# Antibody substitutions at a helical patch of P-II 1

A glutamine projects from an alanine-rich helix of nitrogen regulatory protein P-II 1 from *Aeriscardovia aeriphila*, facing both chains of the starting antibody Fv. All structures and binding effects here come from calculation, not from experiment.

Target sequence: MKIVTAVIKPECLDACKTALAQAGVRGMTLTSVSGFGQEVGHSEVYRGARYNSDLITRVRIDVVSADEDADTLVNVLVEAAKTGNDGDGFIWVAPLDRVVRINTGDENEAAL

Starting Fv: VH: EVQLQQSGPELVKPGASVKVSCKASGYDNNVVIYYWVKQNHGESLEWIAYIFVIRGRAFYNQKFQGKATVTLDKSSSTAFMHLNSLTSEDSAVYYCARSSVNDDFWGQGTLVTVSA VL: QAVVTQESALTTSPGETVTLTCRSSTGAITLSNQPNWVQEKPDHLFSGLIGVILKRSPGVPARFSGSLTGDKAVLTITGAQTEDEAIYFCALWYGNQWVFGGGTKLTVL

A model of the two together, with the target as the first chain:
Amino acid sequence: MKIVTAVIKPECLDACKTALAQAGVRGMTLTSVSGFGQEVGHSEVYRGARYNSDLITRVRIDVVSADEDADTLVNVLVEAAKTGNDGDGFIWVAPLDRVVRINTGDENEAAL
Amino acid sequence: EVQLQQSGPELVKPGASVKVSCKASGYDNNVVIYYWVKQNHGESLEWIAYIFVIRGRAFYNQKFQGKATVTLDKSSSTAFMHLNSLTSEDSAVYYCARSSVNDDFWGQGTLVTVSA
Amino acid sequence: QAVVTQESALTTSPGETVTLTCRSSTGAITLSNQPNWVQEKPDHLFSGLIGVILKRSPGVPARFSGSLTGDKAVLTITGAQTEDEAIYFCALWYGNQWVFGGGTKLTVL
Repeated sequence: MKIVTAVIKPECLDACKTALAQAGVRGMTLTSVSGFGQEVGHSEVYRGARYNSDLITRVRIDVVSADEDADTLVNVLVEAAKTGNDGDGFIWVAPLDRVVRINTGDENEAAL
Repeated sequence: EVQLQQSGPELVKPGASVKVSCKASGYDNNVVIYYWVKQNHGESLEWIAYIFVIRGRAFYNQKFQGKATVTLDKSSSTAFMHLNSLTSEDSAVYYCARSSVNDDFWGQGTLVTVSA
Repeated sequence: QAVVTQESALTTSPGETVTLTCRSSTGAITLSNQPNWVQEKPDHLFSGLIGVILKRSPGVPARFSGSLTGDKAVLTITGAQTEDEAIYFCALWYGNQWVFGGGTKLTVL
């Protein structure tokens, strides 16, 4: 089992959801996150002084998949989240030892 | 560059079955779905079924439940549609299509003629 | 029973901008409907133009663009060519089924 994780621009979320649905993926976990990278330069005011913050808002998408499907999901998310500009994000794949569907007790590929 | 080649035309009698193949050539690592479409005499299009590449699950238009069965052989990049118990109302051109996020490739069509 | 509605026919001239529309009986079209566009040329030659996230398919001329405007999906041909004479279908996804529009026959004179 694998988990495919993408950190993307918030404006790309609808395209990613659509592309994952087209691929037959219905379940995903969404997390709001803060990060920094190539798109920096936010402004803040603290104790009357102006300074820039380099934190930016992103969305983290997690999708559980079978091993053989992970590469397809990476390609789907790359195509859906790509703008060609700085800060498009990145995707990683990690192994999962065990997946359990809470309501049925089904495990691993059966849980999907 | 991807091309979809469908099997040749079928001339069959009422009650027969046909199996239409749809073979992809060339590279495409991003394919997520195959689907099948019937083109009716009025040039309208009606989807029949689709099959996801991930886990190979097939879903059917209710009108074609029990009529059509679709399968996917990932190793040969070939999708199949089996039509059973054919009648003259099943005479049509049948298309397969294969999609990725940005791409939608269509086969050349397969003419099925059901004649007594 | 969702119905997808398109203009039955449009006429344009070479070099003109033409807009084809696609409407859903269920309400405004969003990306969740996976709006996409397919071209049928003579002898039943089908090819995809605009994919489900509104990007042009590879090899499709830049004069074709897809968008969502108001409640509808729109295909725009900027600077129509004589070879663009074809039937254009939109298709929408409704959670468990695809529904095709009736197609728009574009004539370029």

H: and L: mark heavy- and light-chain residues, numbered sequentially along each chain. Unprefixed residues, such as that glutamine, Q22, belong to the target. Each variant is built on and compared with the current lead, initially the starting Fv.

## Variant 1

The substitutions are H:N30Q, L:L31M and L:S32T. H:N30 hydrogen-bonds to N75, L:L31 rests against D14 with its backbone bonded to T18, and L:S32 grazes T18.

Predicted affinity is lower. H:Q30 still meets N75, L:M31 only brushes T18, and L:T32 loses touch. Both original hydrogen bonds disappear, and a new one from H:N29 to N75 apparently cannot compensate.

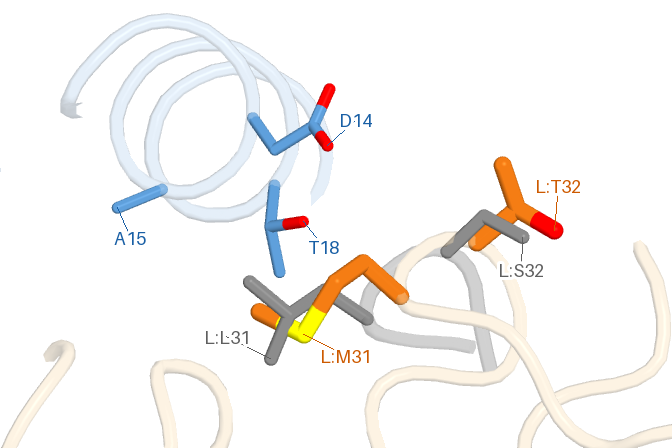
L:L31M and L:S32T near D14, A15 and T18, with old side chains gray, new ones orange and target residues blue. Each close-up shows one of several predicted models, with close polar atoms joined by dashes; only those that persist from model to model count as bonds in the text.

## Variant 2

This variant combines H:V31P, H:I54Y and L:L31F. H:V31 skims T72, H:I54 in CDR-H2 lies against D69, T72 and L73, and L:L31 meets D14 and T18.

The calculation strongly disfavors it and yields no reliable pose. The aromatic rings may be too bulky, or proline may distort CDR-H1.

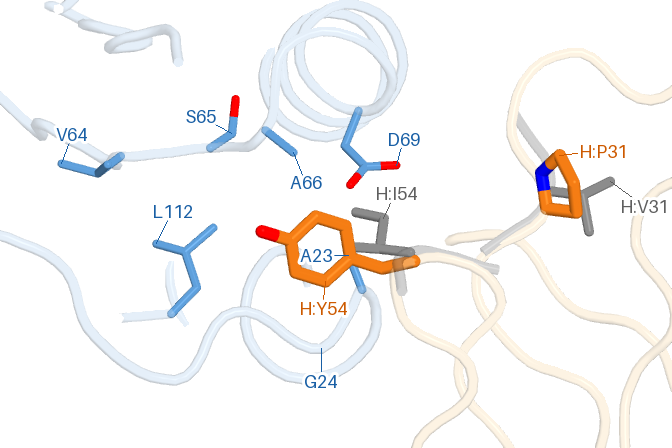
H:I54Y and H:V31P with target residues including A23, D69 and L112.

## Variant 3

H:F52W, H:I54P and H:R55Y alter CDR-H2, alongside L:I53V. H:F52 covers Q22, A23 and G24, H:I54 meets D69, T72 and L73, H:R55 reaches L112, and L:I53 contacts A15 and T18.

The set is predicted to be very harmful, and its placement is uncertain. Reshaping several contacting residues in one loop plausibly spoils its fit.

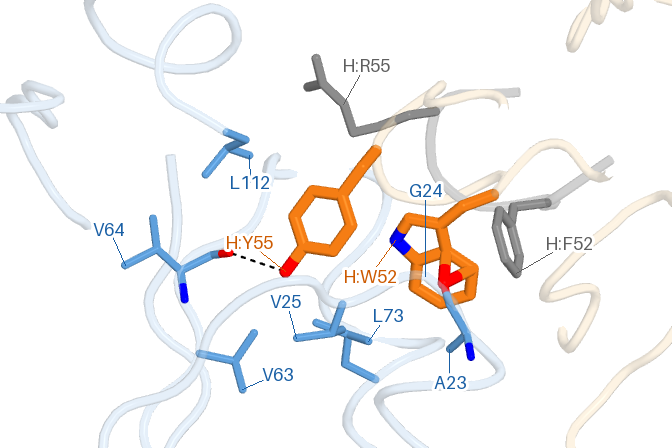
H:F52W and H:R55Y with target residues including A23, G24 and L112.

## Variant 4

Next come H:F52I, H:I54F, L:S32T and L:Q34D. H:F52 and L:Q34 both touch Q22, H:I54 sits by L73, and L:S32 grazes T18.

Predicted affinity is much lower, with no dependable model of the complex. Placing aspartate's charge against the helix could be costly, as could exchanging the CDR-H2 shapes.

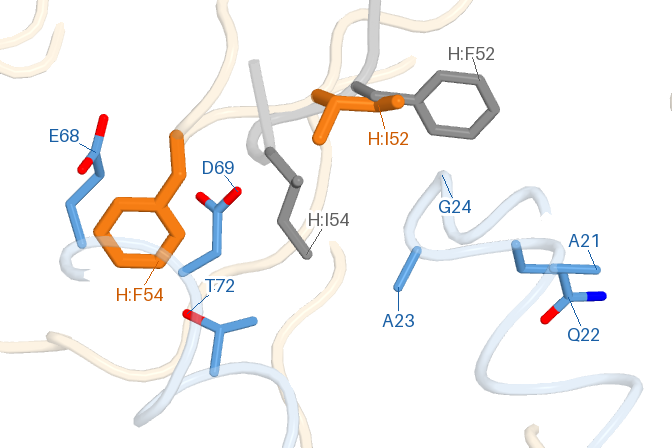
H:I54F and H:F52I with target residues including Q22, A23, D69 and T72.

## Variant 5

H:S99A in CDR-H3 accompanies L:G95N in CDR-L3. H:S99 brushes Q22, while L:G95 has no lasting target contact.

The pair is predicted to be beneficial and becomes the current lead. H:A99 still only brushes Q22 and L:N95 stays off the target, so contacts do not explain the gain.

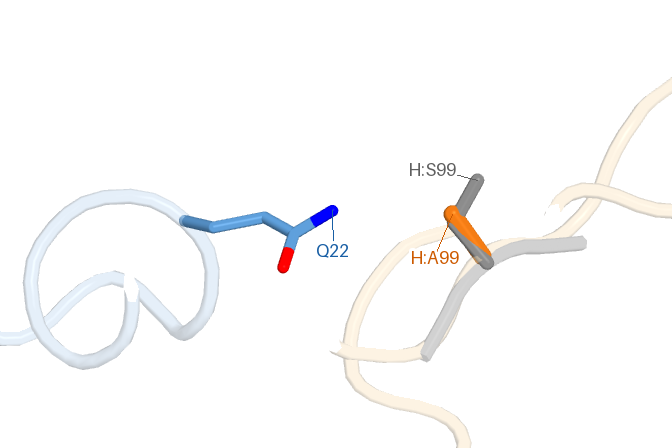
H:S99A beside Q22.

## Variant 6

L:Q34L and L:V52S replace residues that both lean on T18 and Q22 in the current lead.

This pair is predicted to be strongly deleterious, and no trustworthy pose emerges. Serine may provide too little nonpolar surface, or leucine may fit poorly against the helix.

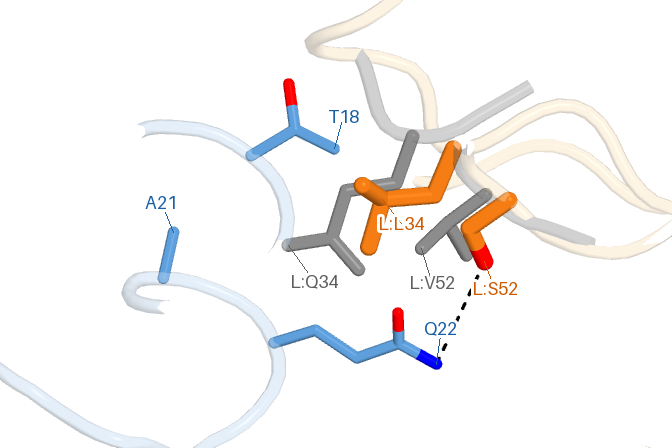
L:Q34L and L:V52S near T18, A21 and Q22.

## Variant 7

Here the substitutions are H:F52L, H:S100E and L:Q34F. H:F52 spans Q22 to G24, the H:S100 backbone hydrogen-bonds to Q22, and L:Q34 contacts T18 and Q22.

Predicted affinity falls sharply. L:F34 adds A21, but H:L52 retains only A23 and G24, and H:E100 merely grazes Q22. H:R55 also loses a hydrogen bond to the L112 backbone. In this background, the losses seem to outweigh the ring's broader coverage.

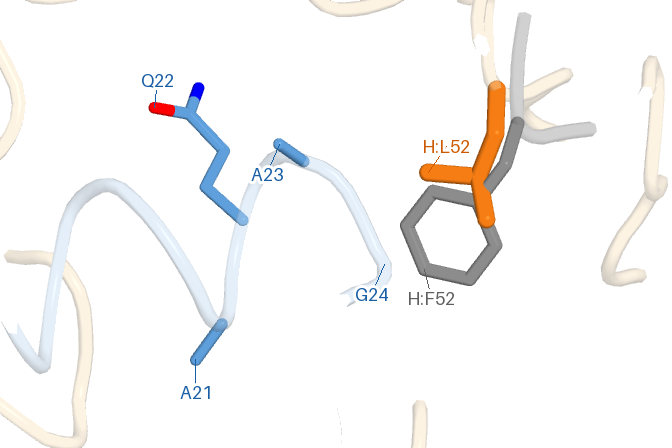
H:F52L beside A21, Q22, A23 and G24.

## Variant 8

H:N29H, H:I54N and H:V101Y come together. H:N29 skims T72 and N75, H:I54 contacts D69 and L73, and H:V101 nestles among A19, V76 and E79.

The variant is heavily disfavored by the calculation, which cannot place it with confidence. Tyrosine may overfill the space between the helices, and asparagine is a poor nonpolar partner for L73.

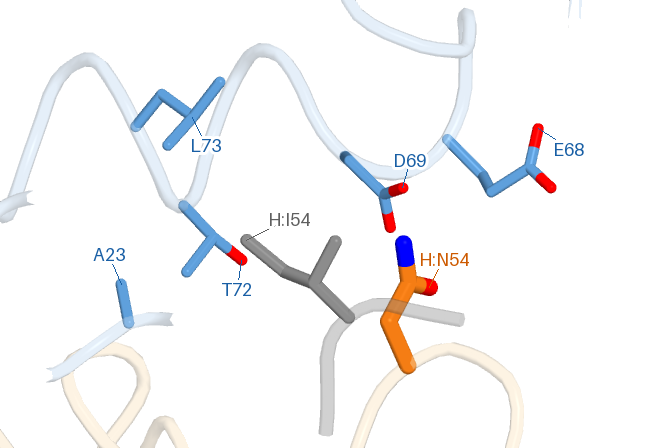
H:I54N, laid onto the earlier design's pose, near D69, T72 and L73.

## Variant 9

This set is H:N30S, H:I54V, H:V101T and H:N102Y. H:N30 and H:N102 hydrogen-bond to N75 and E79 respectively, while H:I54 meets L73 and H:V101 meets A19 and V76.

It is predicted to be very harmful, leaving the binding mode unresolved. Threonine would put a hydroxyl into a largely nonpolar spot, and both hydrogen bonds are at risk.

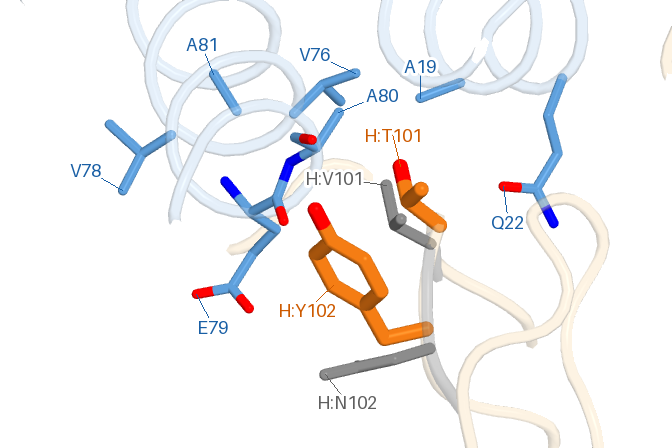
H:V101T and H:N102Y, laid onto the earlier design's pose, near A19, V76 and E79.

## Variant 10

H:N29K and H:I33L in CDR-H1 join L:W93Q. H:N29 lightly touches T72 and N75, H:I33 grazes Q22, and L:W93 makes no steady contact.

Predicted affinity is higher, so all three enter the current lead. H:K29 settles against N75, which H:N30 no longer leans on, and H:L33 meets Q22 more fully. L:Q93 remains off the target. Lysine's reach and leucine's different branching may help, though neither is tested alone.

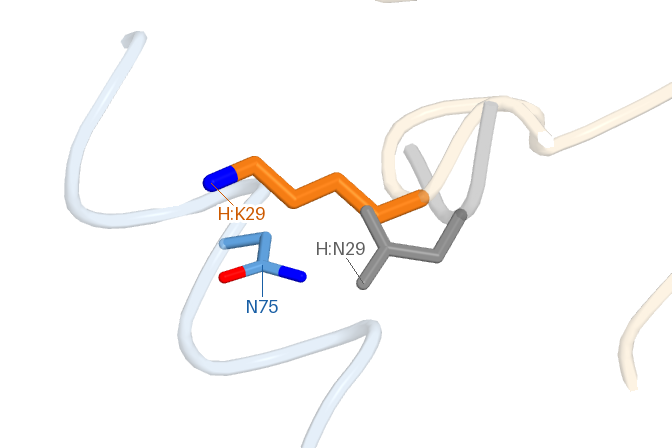
H:N29K beside N75.

## Variant 11

The substitutions are H:F52V, H:I54N, L:L31N and L:S32R. H:F52 covers Q22 to G24, H:I54 meets D69 and L73, L:L31 contacts D14 and T18, and L:S32 brushes T18.

A large drop in affinity is predicted, without a credible pose. Shrinking or adding polarity to three hydrophobic side chains probably strips away too much packing.

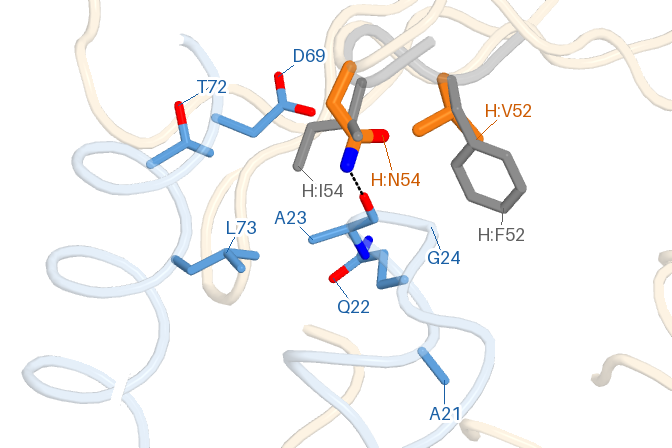
H:I54N and H:F52V with target residues including Q22, A23, D69 and L73.

## Variant 12

H:R55Y is combined with L:L31P, L:V52T and L:N96D. H:R55 touches L112, L:L31 rests on D14 and bonds to T18 through its backbone, L:V52 meets T18 and Q22, and L:N96 is free of the target.

The combination is predicted to be strongly deleterious. L:D96 gains a salt bridge to R26 and L:T52 a hydrogen bond to Q22, but H:Y55 trades L112 for G24, L:P31 only skims T18, and L:Q34 leaves Q22. The new polar links apparently cannot repay these losses.

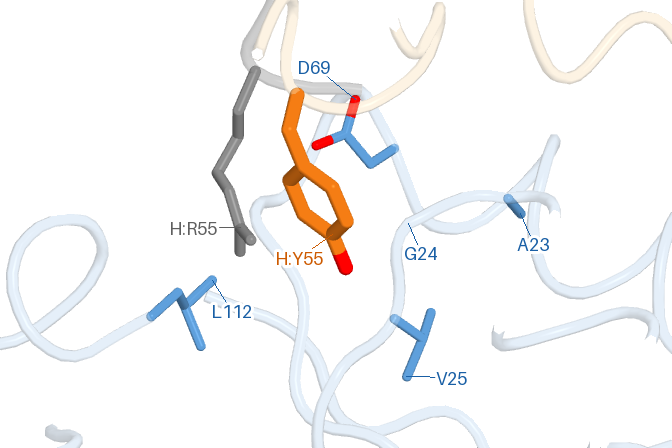
H:R55Y with target residues including G24 and L112.

## Variant 13

H:F52L is paired with L:I29V. H:F52 lies across Q22, A23 and G24, whereas L:I29 has no stable contact.

The pair is predicted to be neutral, and the current lead stands. H:L52 keeps only G24, H:L33 leaves Q22, and L:V29 remains uninvolved. A new H:K29 backbone hydrogen bond to N75 may offset the losses. The ring appears dispensable here.

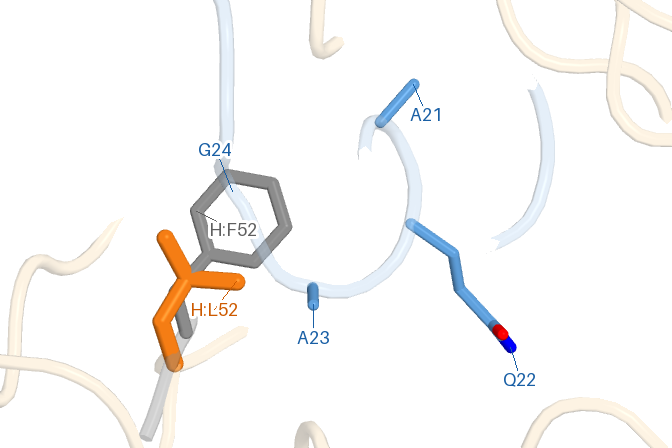
H:F52L near A21, Q22, A23 and G24.

## Variant 14

This variant carries H:L33Y, L:I53N and L:N96H. H:L33 touches Q22, L:I53 lies against A15, T18 and A80, and L:N96 does not engage the target.

The calculation disfavors it by a wide margin. L:N53 bonds to the A15 backbone but gives up A80, and L:H96 stays clear. H:Y33 keeps Q22, while H:F52 and H:S100 lose their hold on it. Tyrosine may crowd its neighbors, and asparagine may suit the alanine-lined surface less than isoleucine.

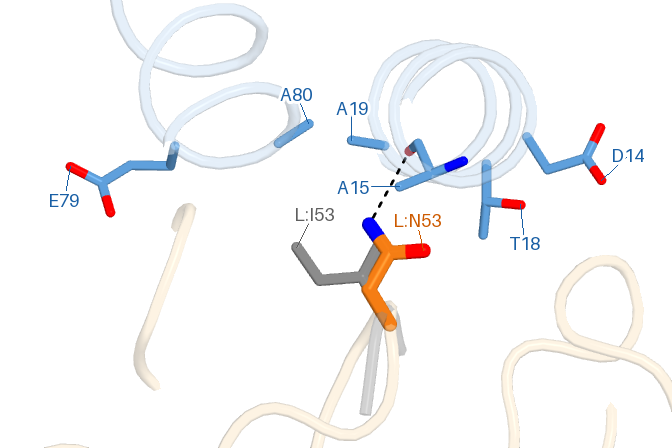
L:I53N with target residues including A15, T18 and A80.

## Variant 15

The set is H:F52L, H:V53Y, H:S100E and L:Q34F. H:F52 spans Q22 to G24, H:V53 has no steady contact, the H:S100 backbone bonds to Q22, and L:Q34 rests against Q22.

It is predicted to be helpful and becomes the current lead. L:F34 spreads over T18, A21 and Q22, H:L52 covers A23 and G24, H:Y53 grazes T72, and the H:K29 backbone bonds to N75. H:E100 only brushes Q22, H:L33 leaves it, and L:L31 loses its T18 bond.

Three of these substitutions fared badly in variant 7. H:V53Y, the substitutions inherited from variant 10, or both presumably account for the reversal.

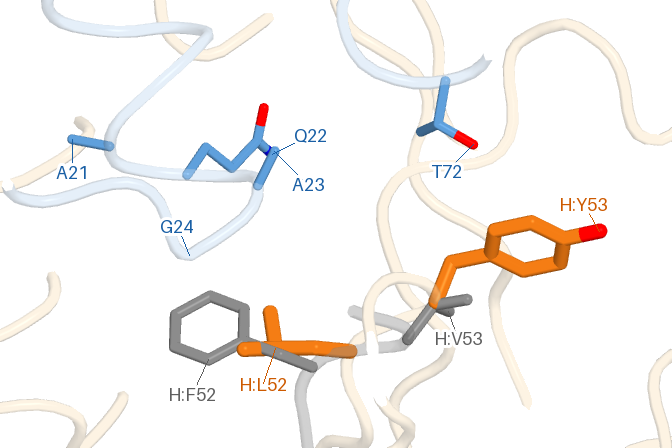
H:F52L and H:V53Y near A21, Q22, A23, G24 and T72.

## Variant 16

H:G56L and L:I29V change residues with no persistent target contact.

Predicted affinity is essentially unchanged, and neither is kept. The new side chains also stay off the target, which likely explains the lack of effect.

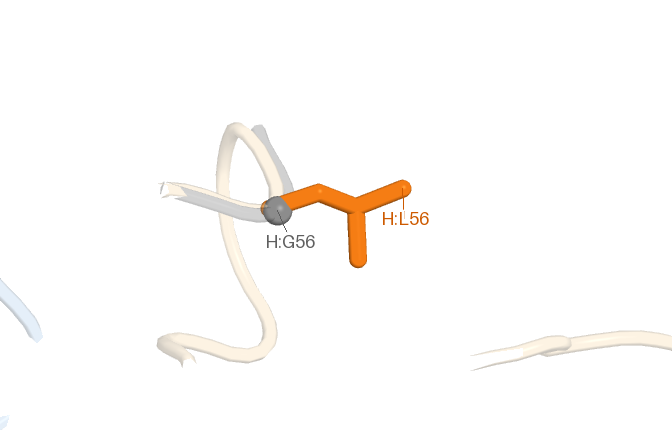
H:G56L, with no target residue close enough to be drawn.

## The final design

Variant 15 is the best design, with a confidently modelled interface and much higher predicted affinity than the start. It carries H:N29K, H:I33L, H:F52L, H:V53Y, H:S99A, H:S100E, L:Q34F, L:W93Q and L:G95N.

Final Fv: VH: EVQLQQSGPELVKPGASVKVSCKASGYDKNVVLYYWVKQNHGESLEWIAYILYIRGRAFYNQKFQGKATVTLDKSSSTAFMHLNSLTSEDSAVYYCARAEVNDDFWGQGTLVTVSA VL: QAVVTQESALTTSPGETVTLTCRSSTGAITLSNFPNWVQEKPDHLFSGLIGVILKRSPGVPARFSGSLTGDKAVLTITGAQTEDEAIYFCALQYNNQWVFGGGTKLTVL

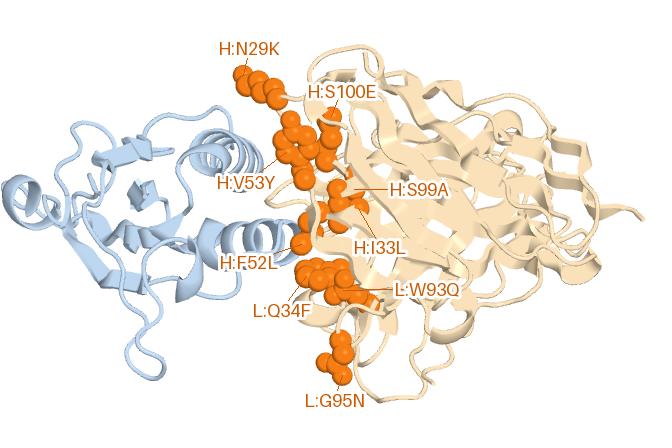
The final complex, with the target pale blue, the binder pale orange and side chains that differ from the start as orange spheres.

## What the target wants

The predictions favor nonpolar cover for the helix bearing Q22: valines at H:32 and L:52, isoleucine at L:53, and leucine or phenylalanine at H:52 over A23 and G24. Phenylalanine at L:34 covers T18, A21 and Q22, but appears in both a favored and a disfavored variant.

Branched aliphatic residues also hold the neighboring helix, with H:I54 against D69, T72 and L73, and H:V101 among A19, V76, E79 and A80. Around them, H:K29 engages N75, H:R55 reaches L112, and H:N102 and L:K55 hydrogen-bond to the backbones of E79 and K82.

The calculations argue against disturbing H:I54, H:V101, H:R55, L:L31, L:V52 or L:I53, and against trading packing for isolated polar bonds. Every variant altering those residues is disfavored, although each carries other substitutions too, so no single position can take the blame.